The surface we are looking at is a stretch of beta strands, with its adjoining loops, on a protease propeptide/inhibitor from Saccharomycetales. It mixes greasy side chains with charged ones, and our binder, a nanobody, covered it using all three CDRs and part of its framework.

The target sequence: MSQPSKSSFIFRCKESTGDEELSKLKQDVVGKGGTITHEYTLFKGFAATLPEDSVTALEEHPHIEAVEKDQEVKIQ

The starting nanobody: EVKLVESGGGLVQPGGSLRLSCAASGSILIFRIMGWYRQTPGKQRDLVADISIGGREFYGDSVKGRFTISRDNTKNTVYLQMNSLKPEDTAVYYCYGLVGIVNVYWGQGTQVTVSS

Computed backbone of the complex, before any changes:
């Protein structure tokens, strides 16, 4: 049985995103089985863990500017 | 510890151009996001631009179309090309970098002054 593992992602939101919209977006992530792990003050965004197959729909969310996966960065 | 050092600031006339550099003391591949903030006296800090390790570029609304961010991993440097400069772009520009999820590194800042 193959189950998608959860990975950590950084969600970057548009800078025009209001606090209410940001809160709703985080709730959507939790509703998809995610866990919010960090909330940024440097830019509008947050880090969360969630199954990789759940992230695709969030990439198209109107308030999301980008989603970056936390893993597979190798320092040489 | 990794240090970030900005350079390229200065005085320029409105409509002019400057190129800022942010050099890291080590590999910039540890930074999943690198970019620039600016601080204008008496105003809130502005996110100017940043670039992810995957190459995605983000720009503040007030600079979009005029500024371009880029990274050169072989020189461990991030650049900010600033064109069509306006007096409201006058600020101290700070380089920053995010390591992992939470750790943010900052440079010392470089002054950019746009005045006739």
């Amino acid at each position: 049985m193959s189950q998608p593992s959860k990975s950590s992602f950084i969600f970057r939101c548009k800078e025009s995103t209001g606090d209410e919209e940001l809160s709703k977006l985080k709730q959507d992530v939790v509703g998809k089985g995610g866990t919010i792990t960090h909330e940024y003050t440097l830019f509008k965004g947050f880090a969360a863990t969630l199954p990789e197959d759940s992230v695709t729909a969030l990439e198209e969310h109107p308030h999301i500017e980008a989603v970056e996966k936390d893993q597979e960065v190798k320092i040489q | 510890e990794v240090k970030l050092v900005e350079s390229g600031g200065g005085l320029v006339q409105p409509g002019g151009s400057l190129r800022l550099s942010c050099a890291a003391s080590g590999s910039i591949l540890i930074f999943r996001i690198m970019g620039w903030y600016r601080q204008t006296p008496g105003k809130q800090r502005d996110l100017v631009a940043d670039i992810s390790i995957g190459g995605r570029e983000f720009y503040g609304d007030s600079v979009k179309g005029r500024f371009t961010i880029s990274r050169d991993n072989t020189k461990n440097t991030v650049y900010l090309q600033m064109n069509s400069l306006k007096p409201e772009d006058t600020a101290v520009y700070y380089c920053y970098g995010l390591v992992g999820i939470v750790n943010v590194y900052w440079g010392q800042g470089t002054q950019v002054t746009v005045s006739s």

Numbering is sequential along each chain, not by an antibody scheme. Every structure and outcome here was a model prediction, so experiments might tell a different story about binding.

At the start, the binder's CDR1 met the target's I10, F43 and D70, while CDR2 faced R12, A66 and E68. CDR3 lay along H38, Y40 and A47, and joined the framework around the target's L42. Each variant was made from the best design so far, the incumbent, and compared with it.

## Variant 1: F58I

F58I, in CDR2, left predicted affinity about the same, and the incumbent stayed. The phenylalanine had rested against the target's R12, E65 and A66. Isoleucine kept R12 and E65 but let go of A66, so that contact seemed dispensable.

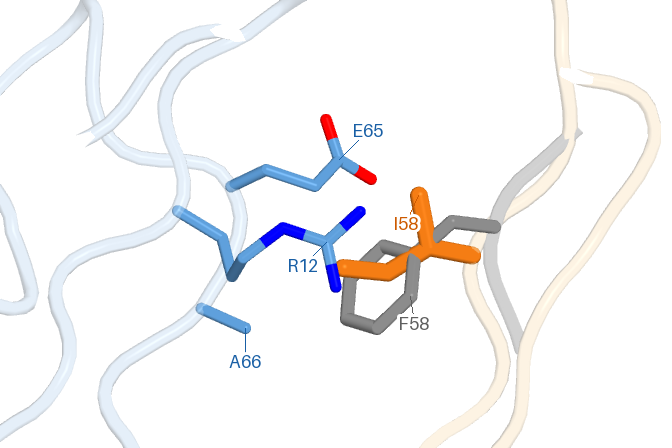
F58I beside the target's R12, E65 and A66, with the old side chain gray, the new one orange and target residues blue. The close-ups each come from a single predicted structure, whose polar contacts are dashed; the description keeps to bonds found in a majority of the models.

## Variant 2: I33W

I33W, in CDR1, ranked level with the incumbent and was not kept. Isoleucine had touched the target's F43, whereas the much larger tryptophan lay against R12 and E68 instead. Plausibly, the new packing just made up for the old.

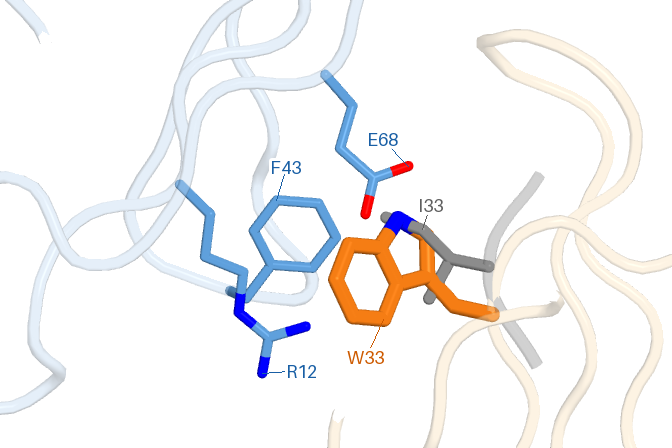
I33W with the target's R12, F43 and E68.

## Variant 3: R32N

R32N, also in CDR1, outperformed the incumbent in silico and replaced it. Arginine had formed a salt bridge with the target's D70 and a hydrogen bond to the K69 backbone. Asparagine hydrogen-bonded to D70 and the Q71 backbone, and still packed on I10 and D70. Elsewhere, the binder's I101 reached S8 and its F58 left A66.

So we gave up a salt bridge and came out ahead, perhaps because a short polar side chain fitted this spot more comfortably than a long, flexible one.

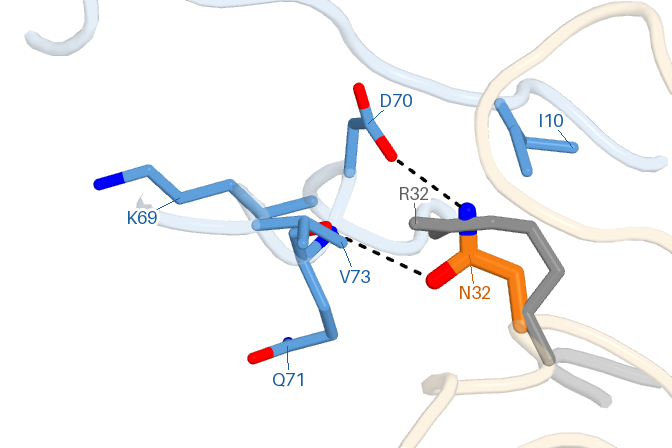
R32N among the target's I10, K69, D70, Q71 and V73.

## Variant 4: R56K

With R56K, in CDR2, the modelled interface was essentially unchanged, so arginine stayed. Both side chains were long and positive, and both leaned on the target's A66.

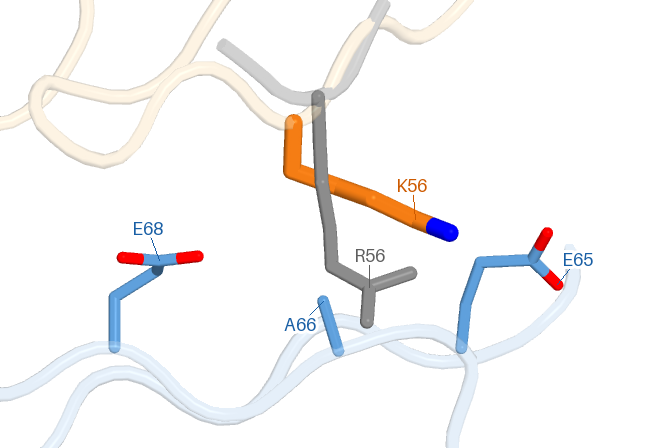
R56K near the target's E65, A66 and E68.

## Variant 5: I30T

I30T, in CDR1, made no real difference to predicted affinity and was set aside. Threonine touched the target's Q71 just as isoleucine had, suggesting that this contact did not need a hydrophobic residue.

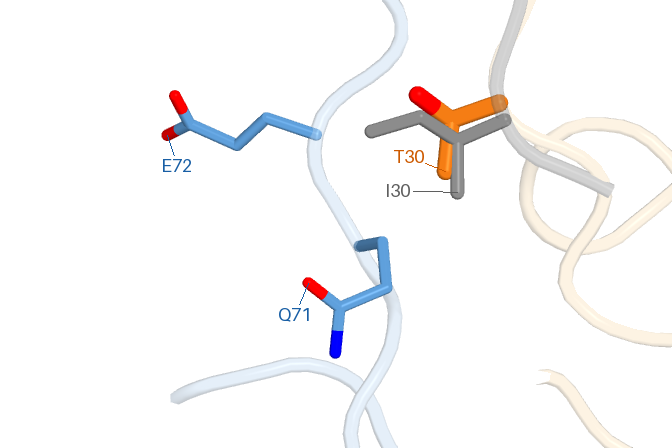
I30T next to the target's Q71 and E72.

## Variant 6: F58P

F58P performed on a par with the incumbent in silico, and we kept phenylalanine. The ring had been touching the target's R12 and E65. Proline held only E65, while the binder's R56 picked up E68. Even this drastic swap was tolerated, so the ring probably contributed little.

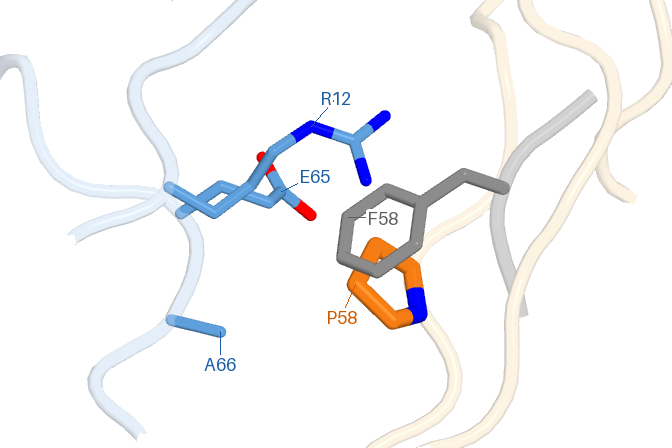
F58P with the target's R12, E65 and A66.

## Variant 7: D50Y

D50Y, in CDR2, was expected to reduce affinity and was dropped. Aspartate had formed a salt bridge with the target's R12. Tyrosine packed on R12 and E68 and hydrogen-bonded to E68, and the binder's L47 also reached R12, but its I33 lost F43.

Notice that the fresh contacts did not compensate. The likely costs were leaving R12 without this charge partner and crowding the neighbours with a ring.

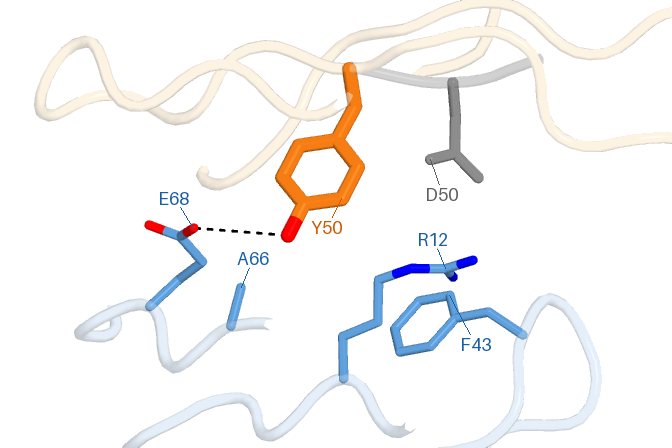
D50Y among the target's R12, F43, A66 and E68.

## Variant 8: G100Y

G100Y, in CDR3, ranked worse, so glycine remained. It had only grazed the target's I10 and D70. Tyrosine did pack on D70, but the binder lost the hydrogen bond from S52 to E68, along with the contacts of I101 with S8 and V102 with H38. The bulk apparently unsettled more than it added.

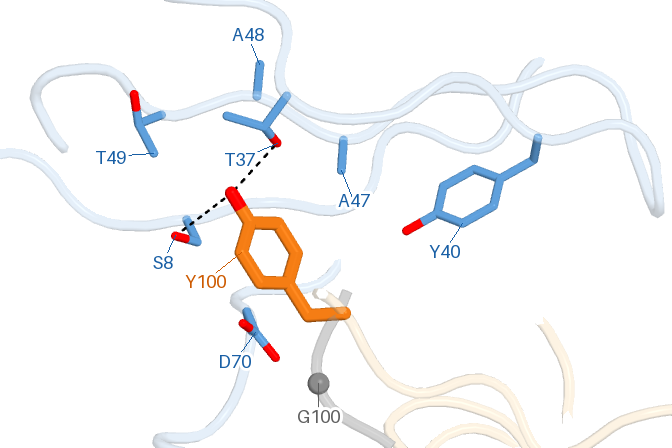
G100Y with the target's S8, T37, Y40, A47, A48, T49 and D70.

## Variant 9: L98A

With L98A, in CDR3, predicted affinity was far lower, and the incumbent stood. Leucine had packed against the target's Y40. The alanine variant could not be placed reliably on the target, so we had no new contacts to read. My inference is that a methyl group was too small to replace an important hydrophobic support.

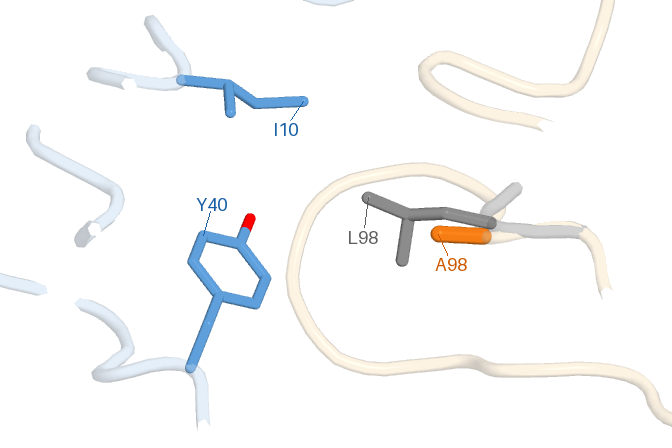
L98A, laid onto the earlier design's pose, with the target's I10 and Y40.

## Variant 10: N32D

N32D ranked about the same as the incumbent, which kept its asparagine. Aspartate retained the packing on the target's I10 and D70 and the bond to the Q71 backbone, but traded the D70 hydrogen bond for a close approach of like charges. It also gained a further hydrogen bond to Q71, as did the backbone of the binder's L29. Those gains may have offset the repulsion.

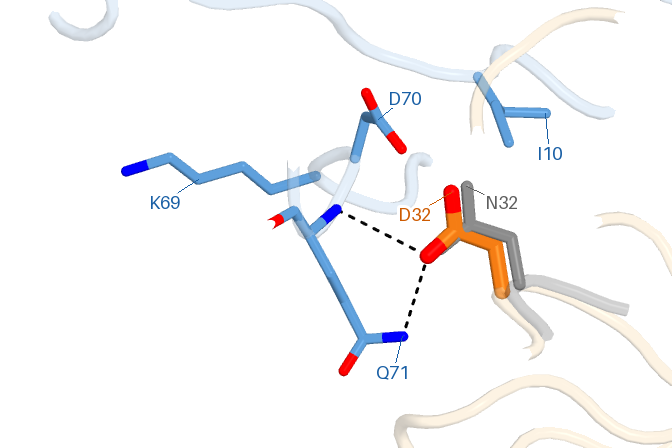
N32D beside the target's I10, K69, D70 and Q71.

## Variant 11: R56D

R56D left predicted affinity roughly where it was and was not carried forward. Aspartate touched the target's A66, as arginine had, and put a negative charge near E68. You might expect a penalty, yet none was evident, so charge here seemed to matter little.

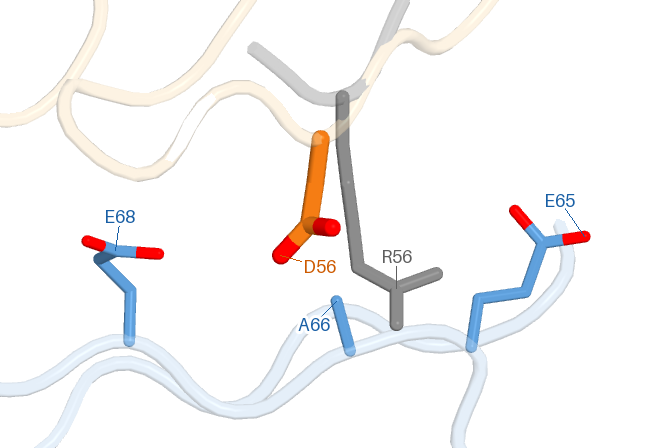
R56D near the target's E65, A66 and E68.

## Variant 12: I101Y

I101Y, in CDR3, underperformed in silico and was discarded. Isoleucine had nestled among the target's S8, I10, A47 and D70, with its backbone hydrogen-bonded to Y40. With tyrosine, no trustworthy binding pose emerged. The ring may simply have been the wrong shape for that space.

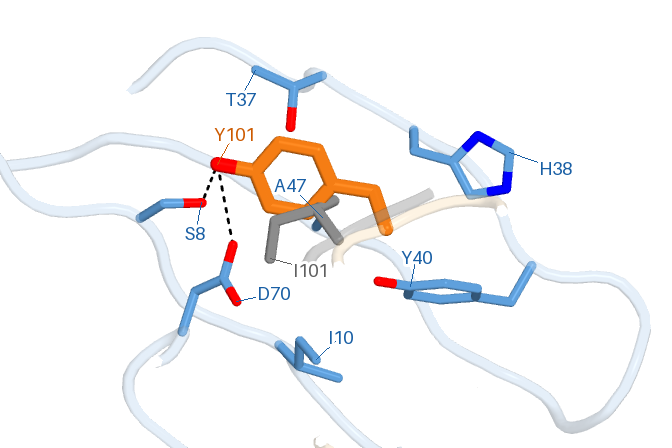
I101Y with the target's S8, I10, T37, H38, Y40, A47 and D70.

## Variant 13: G100V

With G100V the modelled interface deteriorated, and glycine stayed. Valine pressed on the target's I10 and D70, which glycine had only brushed, and the pose shifted. The binder's L98 gained F43, but N32 lost its bond to the Q71 backbone and I101 came away from S8 and I10.

Taken with the tyrosine result, this suggested that the loop needed either glycine's small size or its backbone freedom.

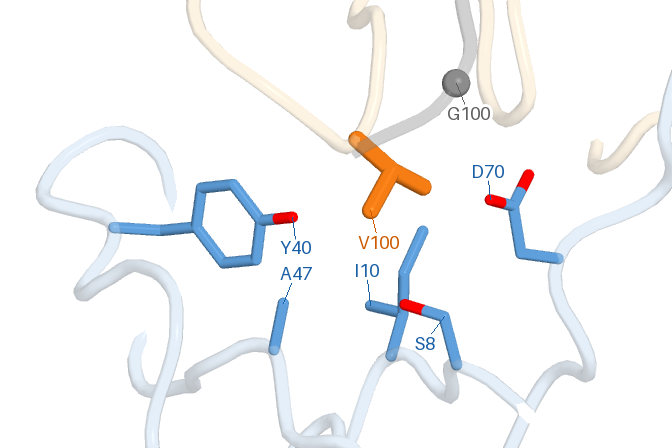
G100V among the target's S8, I10, Y40, A47 and D70.

## Variant 14: I33F

I33F was expected to enhance affinity, and it became the incumbent. Phenylalanine kept isoleucine's contact with the target's F43 and added I10 and R12. The binder's F58 regained A66, while I101 lost S8.

Recall that tryptophan, in an earlier background, had reached R12 but given up F43. The smaller ring seemed well sized to extend the packing while holding on to the hydrophobic patch.

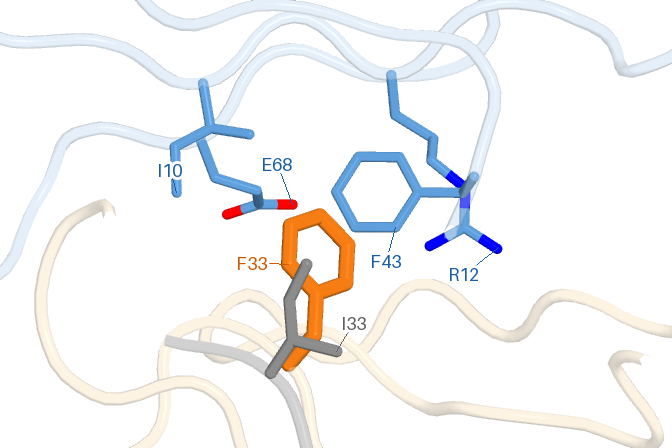
I33F with the target's I10, R12, F43 and E68.

## Variant 15: I30R

I30R ranked neither better nor worse, so isoleucine remained. By now it had no consistent target contact. Arginine reached the target's Q71 and the binder's F33 gained E68, but N32 lost its bond to the Q71 backbone and I53 lost its packing on Q71. It looked like an even exchange.

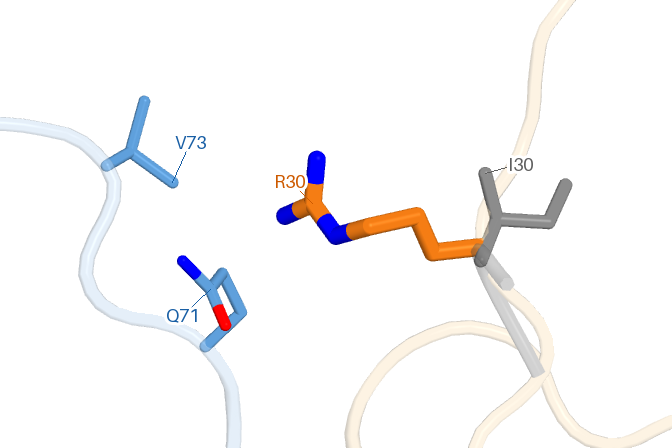
I30R beside the target's Q71 and V73.

## Variant 16: G54S

With G54S, in CDR2, predicted affinity was higher, and this variant took over as incumbent. Glycine had hydrogen-bonded to the target's E68 through its backbone. Serine bonded through its side chain, and the binder's F33 now packed on E68 too. A small hydroxyl is a natural partner for a carboxylate, which probably explained the gain.

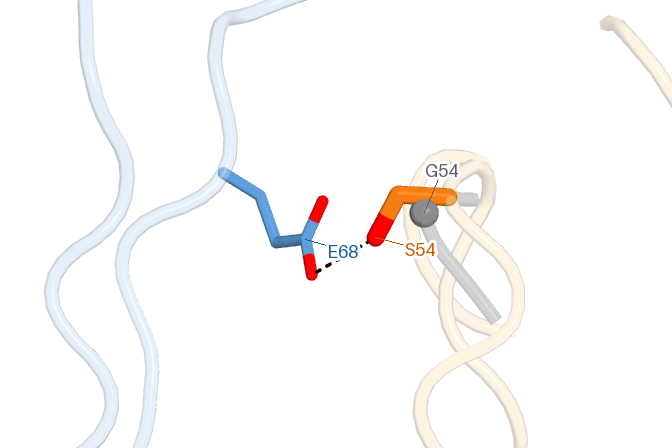
G54S with the target's E68.

## Variant 17: N32Y

N32Y ranked worse and was not adopted. Tyrosine preserved asparagine's contact with the target's I10 and its hydrogen bonds to D70 and the Q71 backbone, and even added packing on D70. The losses lay nearby, where the binder's F33 left I10 and its I101 left H38 and A47. As with arginine, a large side chain seemed to suit this position less well.

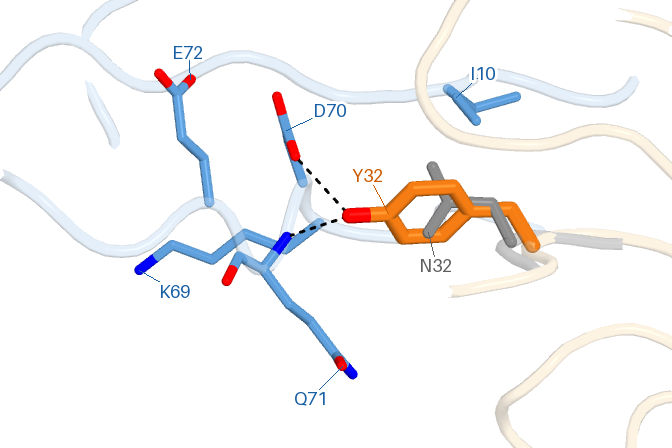
N32Y among the target's I10, K69, D70, Q71 and E72.

## Variant 18: I101L

I101L underperformed the incumbent in silico, so isoleucine stayed. Leucine kept the target's I10, A47 and D70 and the backbone bond to Y40, exchanging H38 for S8. So small a change in contacts did not clearly explain the result, though isoleucine's branching close to the backbone may have fitted better.

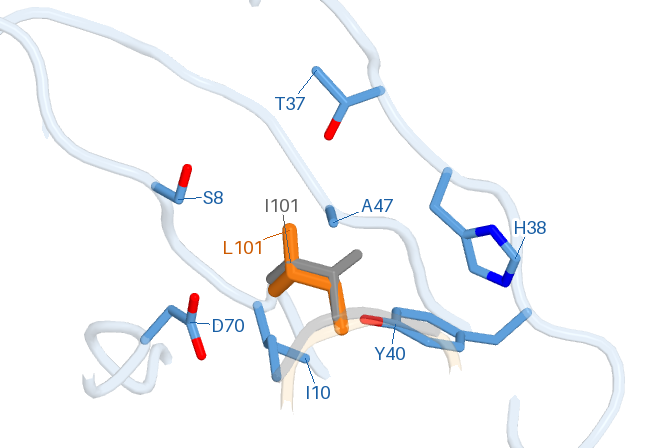
I101L with the target's S8, I10, T37, H38, Y40, A47 and D70.

## The design we ended with

The best design overall carried R32N+I33F+G54S. It ranked far better than the starting nanobody, although confidence in its predicted interface was only moderate.

Its sequence: EVKLVESGGGLVQPGGSLRLSCAASGSILIFNFMGWYRQTPGKQRDLVADISISGREFYGDSVKGRFTISRDNTKNTVYLQMNSLKPEDTAVYYCYGLVGIVNVYWGQGTQVTVSS

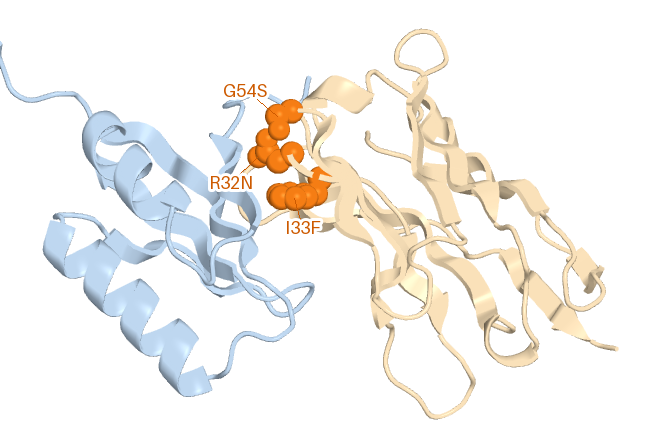
The whole final complex, with the target pale blue, the binder pale orange and the side chains that differ from the start as orange spheres.

## What this target wants

So what did the predictions favor? In the binder's CDR3, they favored L98 against the target's Y40, glycine at 100, and I101 against I10, H38, A47 and D70. In CDR1, they preferred a compact polar residue at 32, facing D70 and Q71, and phenylalanine at 33, spanning I10, R12, F43 and E68. In CDR2, they favored an acid at 50 to pair with R12 and a small hydrogen-bond donor at 54 for E68.

The binder's S52 also bonded to E68, and its Y37, Y96, V104 and W106 surrounded the target's L42, but none of these was edited, so their importance went untested. Binder positions 30, 56 and 58 tolerated everything tried, without gain.

The predictions argued against shrinking L98, adding a side chain at 100, replacing I101 even with leucine, or putting tyrosine at 32 or 50. Above all, they favored side chains that fitted alongside their neighbours, because a new contact on this surface often came at the expense of an existing one.